# Supplementary note: residue replacements at the binder interface of a DUF2642 domain-containing protein

## The target and its site

The target was a DUF2642 domain-containing protein from *Paenibacillus*; the sequence used may be one domain of it.

Target sequence: MSLWFGYGRLERKVRHLEEKVEELARGIDEVASGVVPNQELRRFLEFKVGTEIVVCTPSAAVRGVLLSVGSGVLQLRETAGARAIIPFAKVTYVQ

All structures and outcomes below were computed, not measured, and whether any design really binds is unknown.

The site combined strand residues (Thr57, Val62, Val73, Gln75, Arg77, Glu78 and Ala82 to Pro87), a turn at Gly70, Ser71 and Gly72, nearby Ser59, and helix residues Val21, Leu24, Ile28 and Lys90. It was largely apolar, with charges at Arg77, Glu78, Arg83 and Lys90.

The binder was an 85-residue minibinder.

Starting design: SREREIRELRRALRELFRRSGGRLSTRPTRIIGDNAASEERLRQLAARLAGRSPDEAAEILLEFARDADISPPITLEIARILAQP

Backbone model:
């Protein structure tokens, strides 16, 4: 087998592996971004729907009535009447 | 694959907004992001989206998601919420 023939097969294998690594990285990023929320936190928040809570993120502390818990975000009604949508991945603390 | 992911998200957003008939929630809405500059722009999200075509609405939301560092799956979930009457 010539070096050029064997090199081409290796190059295709490397390219395939690179593609699989990218697919895995995308899957990890989706989990880290809160697409699949922590079940413990989700269950806690589901019990709090309809009550006033404070959700802390690195950028804000948001007080309001918890309206809903989605697959990767939660919704609050703030006292001024506006709706706040907060990704789970940004939540640091819930009071 | 990041560019492919963004193209797929753009397509999904356009379809979502088209199926909603261009009707988006008018409720004042904040989307909590990582920085103050994006929060000011998000404060008026409903007003920015009002009267826009599905294509324009998708681009506006993609801009928000980029500035707030919101992943594509979460961006789509937010869009579904906004597309509800």
């Amino acid at each position: 087998m010539s070096l050029w023939f064997g090199y081409g097969r290796l190059e295709r294998k490397v390219r395939h592996l690179e593609e699989k690594v990218e697919e895995l990285a995308r899957g990890i990023d989706e989990v880290a971004s809160g697409v699949v929320p922590n079940q413990e936190l989700r269950r806690f928040l589901e019990f709090k729907v309809g009550t006033e809570i404070v959700v802390c993120t690195p950028s804000a502390a948001v007080r309001g009535v918890l309206l809903s818990v989605g697959s990767g975000v939660l919704q609050l009604r703030e006292t001024a009447g506006a709706r706040a949508i907060i990704p789970f991945a940004k939540v640091t603390y819930v009071q | 694959s990041r560019e492919r992911e963004i193209r797929e998200l753009r397509r999904a957003l356009r379809e979502l907004f088209r199926r909603s008939g261009g009707r988006l929630s008018t409720r004042p809405t904040r989307i909590i992001g990582d920085n103050a500059a994006s929060e000011e722009r998000l404060r008026q999200l409903a007003a920015r989206l009002a009267g826009r075509s599905p294509d324009e609405a998708a681009e506006i939301l993609l801009e928000f998601a980029r500035d707030a560092d919101i992943s594509p799956p979460i961006t789509l979930e937010i869009a579904r919420i906004l597309a509800q009457p």

In its modelled complex, binder residues 25 to 34 ran along target residues 82 to 86, with backbone hydrogen bonds to Arg83 and Ile85. Binder helix 4 lay over the Gly70 to Val73 turn and reached Gln75 and Ile85. Each design below was compared with the running best at that point.

## Helix 4 and the start of helix 3

The first design carried Ile74Val, in binder helix 4. It ranked far better than the starting design and became the running best. Ile74 had packed against target Val35, Gly72 and Pro87; Val74 kept only the Gly72 contact. The shorter side chain may have fitted more easily beside the glycine, but the contact list, which shrank, does not explain so large a gain.

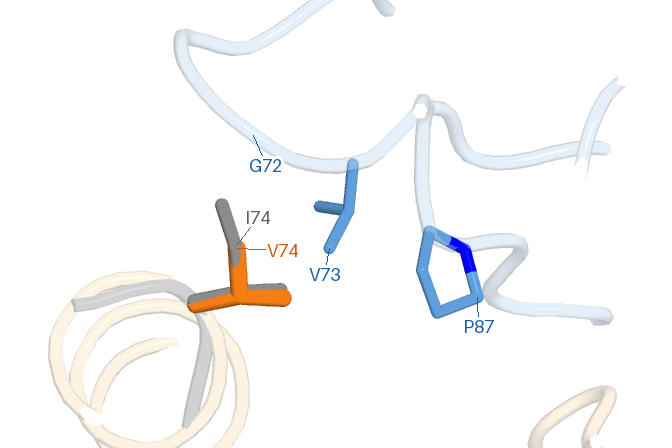
Close-up of Ile74Val near target Gly72, Val73 and Pro87, with the old side chain in gray, the new one in orange and target residues in blue. The close-ups each come from a single predicted structure, whose polar contacts are dashed; the text counts only contacts that most of the models share.

The next design paired Ala47Gln, in binder helix 2, with Ala68Asn, at helix 3. The pair came out ahead in the prediction, and both replacements were carried forward. Residue 47 touched no target residue before or after. Residue 68 kept its backbone hydrogen bond to target Lys90, while hydrogen bonds from binder Glu39 to Ser59 and from the Asp69 backbone to Lys90 disappeared. The contacts do not account for the gain, and this design could not divide it between the two replacements.

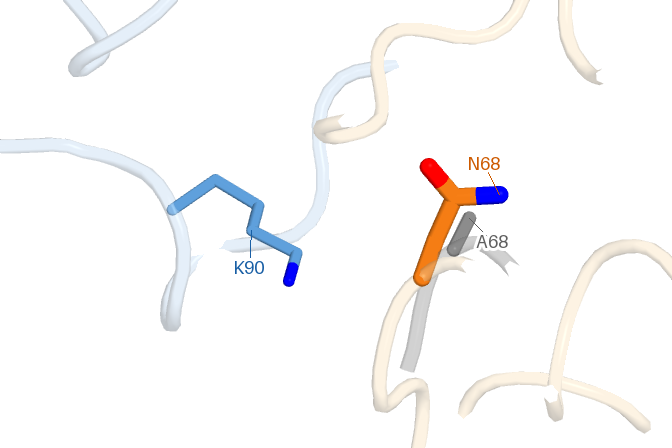
Close-up of Ala68Asn, with target Lys90 drawn.

Ile81Val, further along helix 4, was strongly disfavored by the calculation, and Ile81 stayed. Both side chains packed on target Gln75 and Ile85, so the listed contacts did not change. Valine is smaller, and a less well-filled apolar contact is a possible reason.

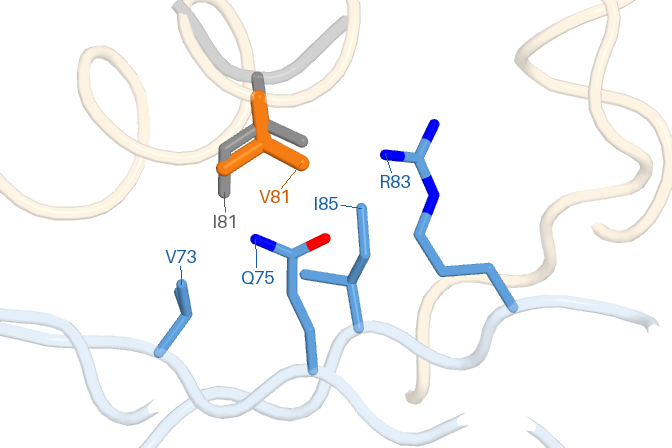
Close-up of Ile81Val, with target Val73, Gln75, Arg83 and Ile85 drawn.

## The Ile32 segment and the loop at position 70

One design joined Ile32Val, beside the binder's strand, to Ile70Leu, in the loop before helix 4. It was a far poorer predicted binder, and the running best was unchanged. Ile32 had packed on target Thr57, Val62 and Ile86; Val32 lost Val62 but kept the backbone hydrogen bonding with Ile85. Leu70 packed on Pro87, where Ile70 had made only marginal contact with Pro87 and Lys90. Either replacement could have been responsible.

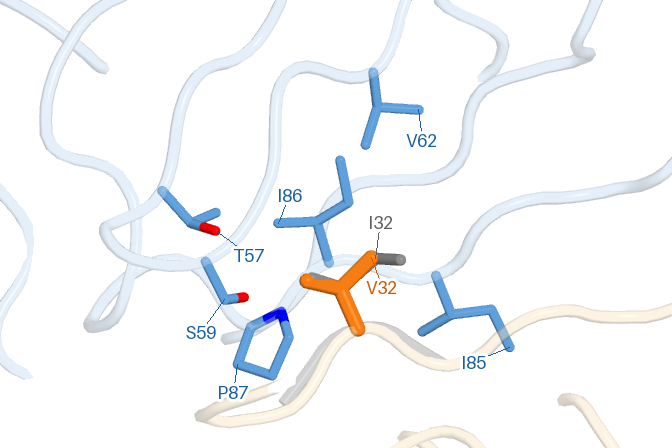
Close-up of Ile32Val, with target Thr57, Ser59, Val62, Ile85, Ile86 and Pro87 drawn.

Ile70Leu was then tried alone. It too ranked far worse, so Ile70 was retained. This replacement was therefore harmful in the prediction by itself, leaving the effect of Ile32Val unresolved. Leu70 again gained packing on target Pro87, so loss of contact cannot be the explanation. Leucine's different branching may have suited the loop less well, but the contacts do not show this.

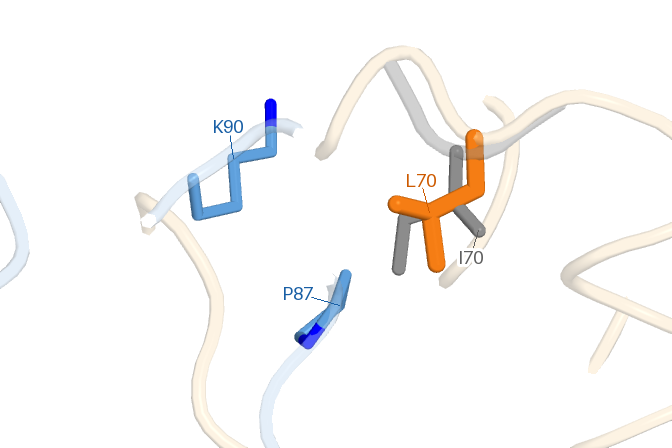
Close-up of Ile70Leu, with target Pro87 and Lys90 drawn.

## Helix 4 over the Gly70 to Val73 turn

Glu8Tyr, in binder helix 1, was combined with Glu77Val, in helix 4. The pair was predicted to diminish binding greatly and was not kept. Glu8 had no steady target contact. Glu77 had packed along Gly70 to Val73, while its side chain hydrogen-bonded to Ser71 and to the backbones of Ser71 and Gly72. The new pose was too uncertain to yield contacts. Valine cannot form such side-chain hydrogen bonds, a plausible contributor, though the two replacements were not separated.

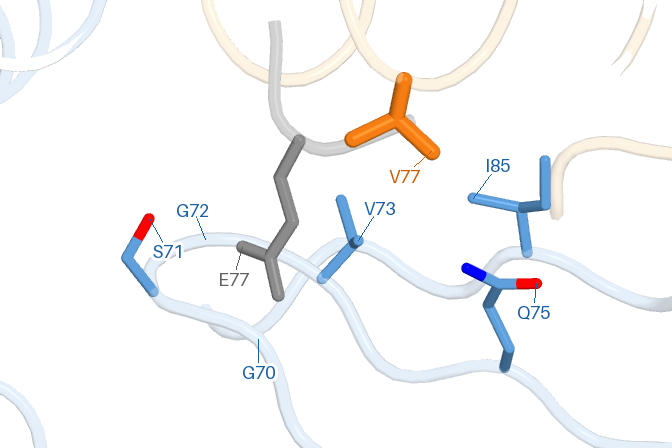
Close-up of Glu77Val, with target Gly70, Ser71, Gly72, Val73, Gln75 and Ile85 drawn.

Pro73Phe, also in helix 4, came out far behind in the prediction, and Pro73 remained. The proline had packed on target Ile28. With phenylalanine, no reliable pose emerged, so the replacement's contacts are unknown. The much larger ring may have been hard to accommodate there.

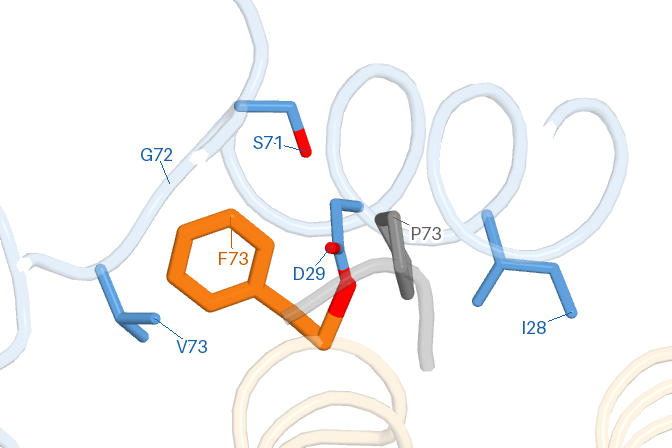
Close-up of Pro73Phe, with target Ile28, Asp29, Ser71, Gly72 and Val73 drawn.

## Positions 19 and 80

Arg19Asn, in binder helix 1, left the predicted ranking about level, and the running best was not replaced. Neither side chain had a steady target contact, which fits the absence of a clear effect even though a positive charge was removed.

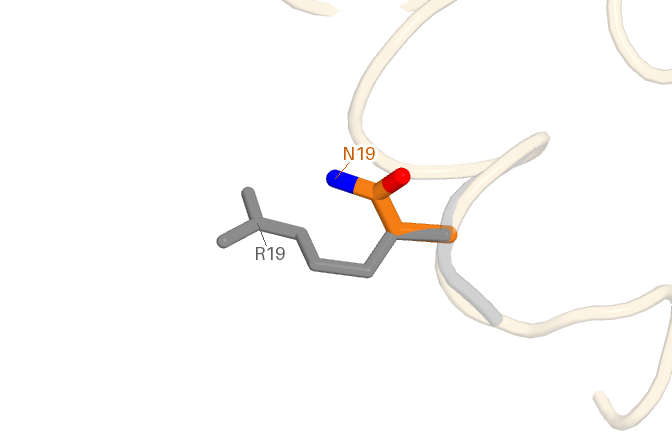
Close-up of Arg19Asn, with no target residue near enough to be drawn.

Arg80Val, in helix 4, likewise ranked about the same and was not carried forward. Arg80 had only grazed target Val21, and Val80 had no steady contact. With so little interaction to lose, a near-neutral result is understandable.

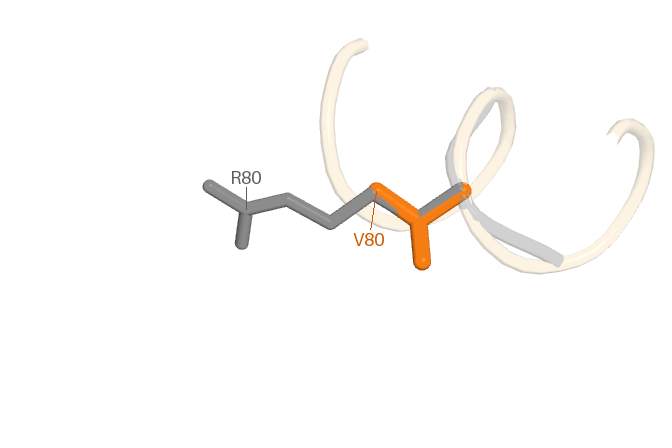
Close-up of Arg80Val, with no target residue near enough to be drawn.

## Helix 4 and the loop at positions 49 to 51

Val74Thr returned to the position changed in the first design. It was heavily disfavored by the calculation, and Val74 stayed. Threonine still packed on target Gly72. New contacts also appeared elsewhere: binder Arg11 with Leu17, Glu15 with Val14, and Arg19 with Glu11 through a salt bridge. These did not rescue the ranking. Threonine is close to valine in size but carries a hydroxyl, so its polarity is the likelier drawback.

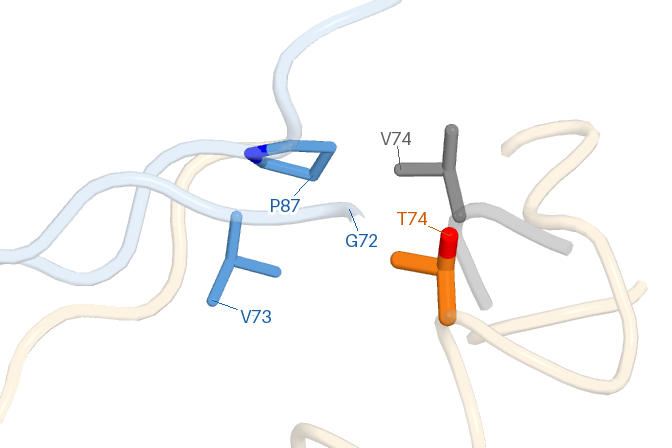
Close-up of Val74Thr, with target Gly72, Val73 and Pro87 drawn.

Glu77Gln tested position 77 alone. It ranked far worse, and Glu77 was retained. Glutamine kept hydrogen bonds to target Ser71 and the Gly72 backbone, but lost the one to the Ser71 backbone and the packing along the turn. Binder Ile78 also lost its contact with Val73. Glutamine is similar in size but uncharged, suggesting that glutamate's negative charge mattered here.

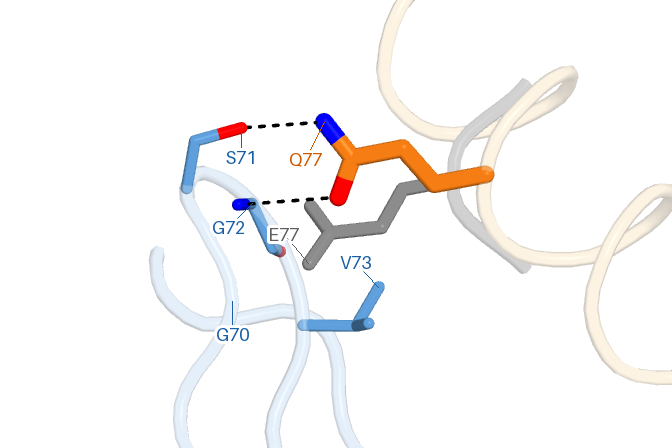
Close-up of Glu77Gln, with target Gly70, Ser71, Gly72 and Val73 drawn.

Leu49Arg and Gly51Arg were introduced together in the loop between binder helices 2 and 3. This design was neither clearly ahead nor clearly behind, and neither replacement was kept. Both positions lacked steady target contacts before and after, although binder Ile70 gained packing on Pro87. Distance from the target probably explains the small effect.

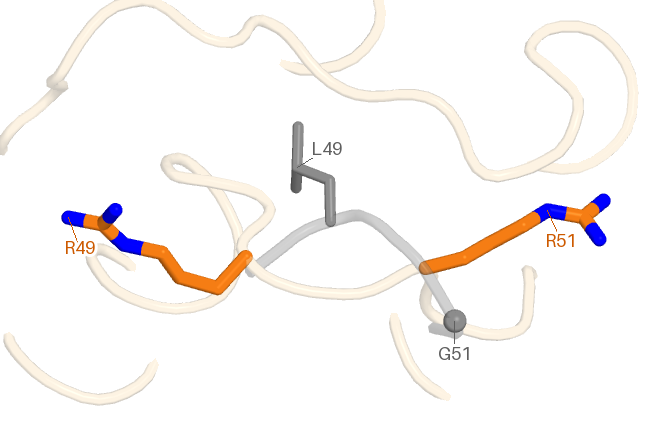
Close-up of Leu49Arg and Gly51Arg, with no target residue near enough to be drawn.

## The binder strand

Thr29Asn, in the strand, was combined with Ile81Trp, in helix 4. The pair was a far poorer predicted binder, and the running best stood. Thr29 had hydrogen-bonded to target Arg83 and packed on Ile85; Ile81 had packed on Gln75 and Ile85. No dependable pose was obtained for the new side chains. Tryptophan's bulk may have been a problem, but the shares of the two replacements remain unknown.

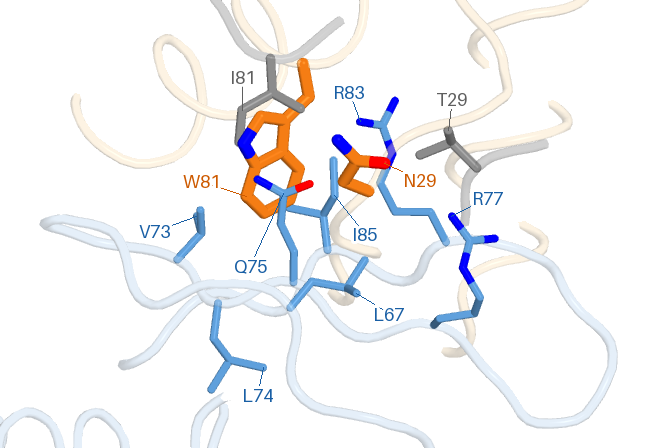
Close-up of Thr29Asn and Ile81Trp laid onto the earlier design's pose, with target Leu67, Val73, Leu74, Gln75, Arg77, Arg83 and Ile85 drawn.

Another design paired Arg19Met, in helix 1, with Ile31Met, in the strand. It was predicted to diminish binding greatly, and neither replacement was carried forward. Met31 still packed on target Ile85, and Met19 gained packing on Leu10. The whole pose shifted, however, bringing Pro73 against Ala25 and Arg80 into a salt bridge with Glu18. More contacts did not mean a better ranking. Methionine's flexibility at position 31 may have contributed, but the pair was not separated.

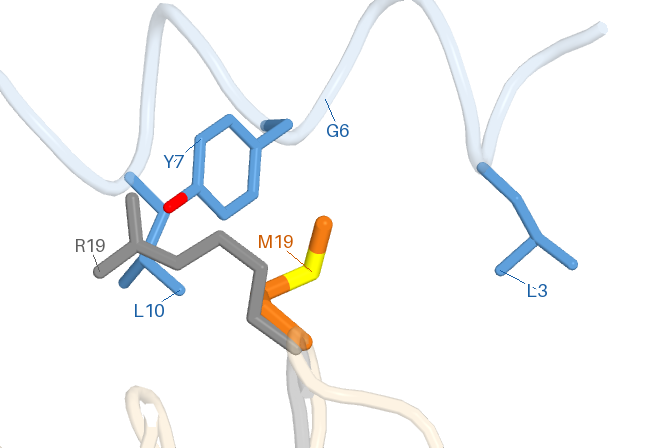
Close-up of Arg19Met, with target Leu3, Gly6, Tyr7 and Leu10 drawn.

Arg30Tyr, in the same strand, ranked worse, though not drastically so, and Arg30 was kept. Arginine had formed a salt bridge with target Glu78. Tyrosine hydrogen-bonded to Glu78 and packed on Glu78, Ala82, Arg83 and Ala84, with backbone hydrogen bonding to Arg83 and Ile85 intact. Binder Arg27 lost its packing on Arg83. The added aromatic contact apparently did not compensate for the lost charge pairing.

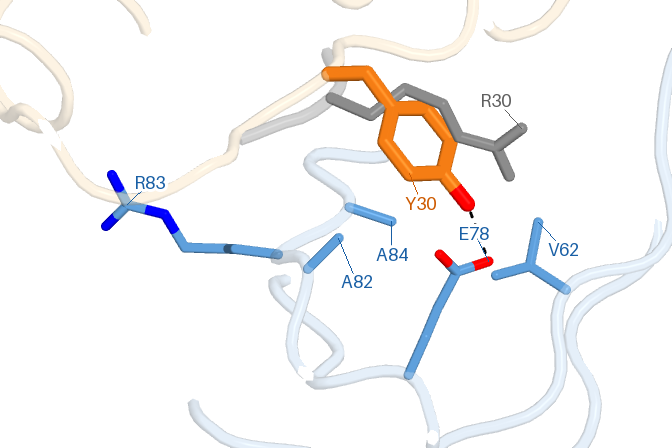
Close-up of Arg30Tyr, with target Val62, Glu78, Ala82, Arg83 and Ala84 drawn.

## Position 68 and the 70/77 pair

Asn68Val, at helix 3, came out behind in the prediction, and Asn68 stayed. The backbone hydrogen bond to target Lys90 was lost, as was Val74's packing on Gly72, while Ile78 gained packing on Ile85. Replacing a polar side chain with an apolar one may have disturbed this local arrangement.

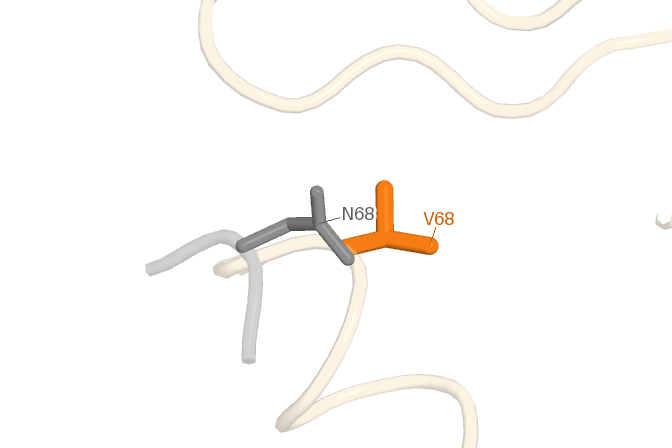
Close-up of Asn68Val, with no target residue near enough to be drawn.

Ile70Ser and Glu77Tyr were tried together. The calculation strongly disfavored the pair, and it was not adopted. Ile70 had made slight contact with target Pro87 and Lys90, while Glu77 had held the turn through packing and hydrogen bonds. The new pose was too uncertain to interpret. Loss of glutamate's charge is a plausible factor, but the replacements' effects cannot be divided.

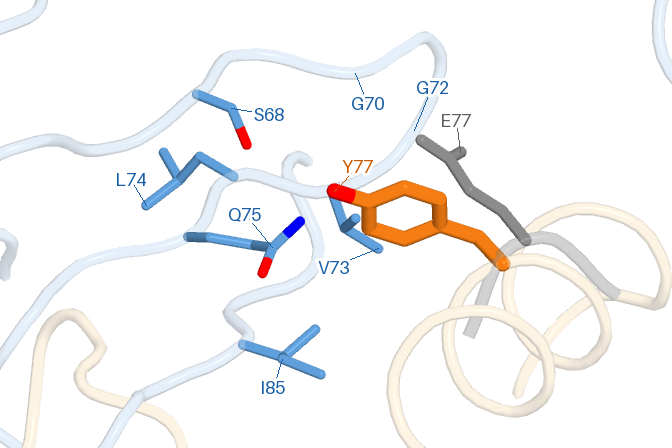
Close-up of Glu77Tyr laid onto the earlier design's pose, with target Ser68, Gly70, Gly72, Val73, Leu74, Gln75 and Ile85 drawn.

The overall best design therefore carried Ile74Val, Ala47Gln and Ala68Asn, and ranked far better than the starting design.

Final design: SREREIRELRRALRELFRRSGGRLSTRPTRIIGDNAASEERLRQLAQRLAGRSPDEAAEILLEFARDNDISPPVTLEIARILAQP

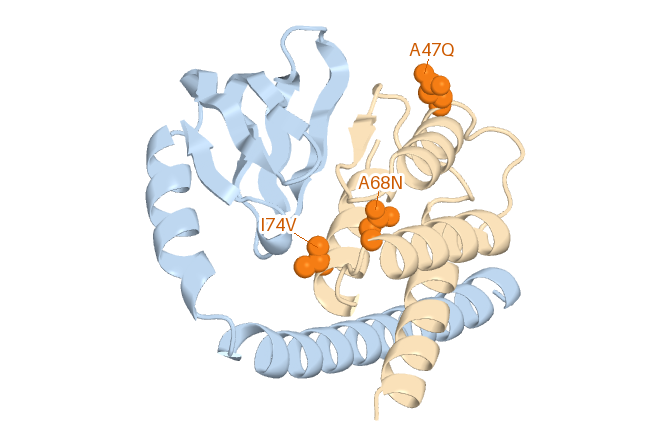
The whole final complex, with the target in pale blue, the binder in pale orange and side chains that differ from the start as orange spheres.

## What this target wants from a binder

The predictions favor a binder strand pairing with target Arg83 and Ile85, with arginine at position 30 to face Glu78. Ile31 and Ile32 supplied apolar packing, but their replacements were tested only in pairs, so their individual importance is unproven.

In helix 4, the clearest preferences were glutamate at 77 for the Gly70 to Val73 turn, valine at 74 beside Gly72, and isoleucine at 81 against Gln75 and Ile85. At 77, even glutamine was costly by itself; at 74, both a larger apolar side chain and a similarly sized polar one ranked far worse than valine. Proline was preferred to phenylalanine at 73.

Isoleucine was preferred to leucine at 70, and asparagine to valine at 68; asparagine's advantage over alanine at 68 was never separated from Ala47Gln. Positions 19 and 80 tolerated the single changes tested, as did 49 and 51 when changed together. The predictions advise against removing charge at 30 or 77, adding polarity at 74, or judging a replacement by its number of contacts alone.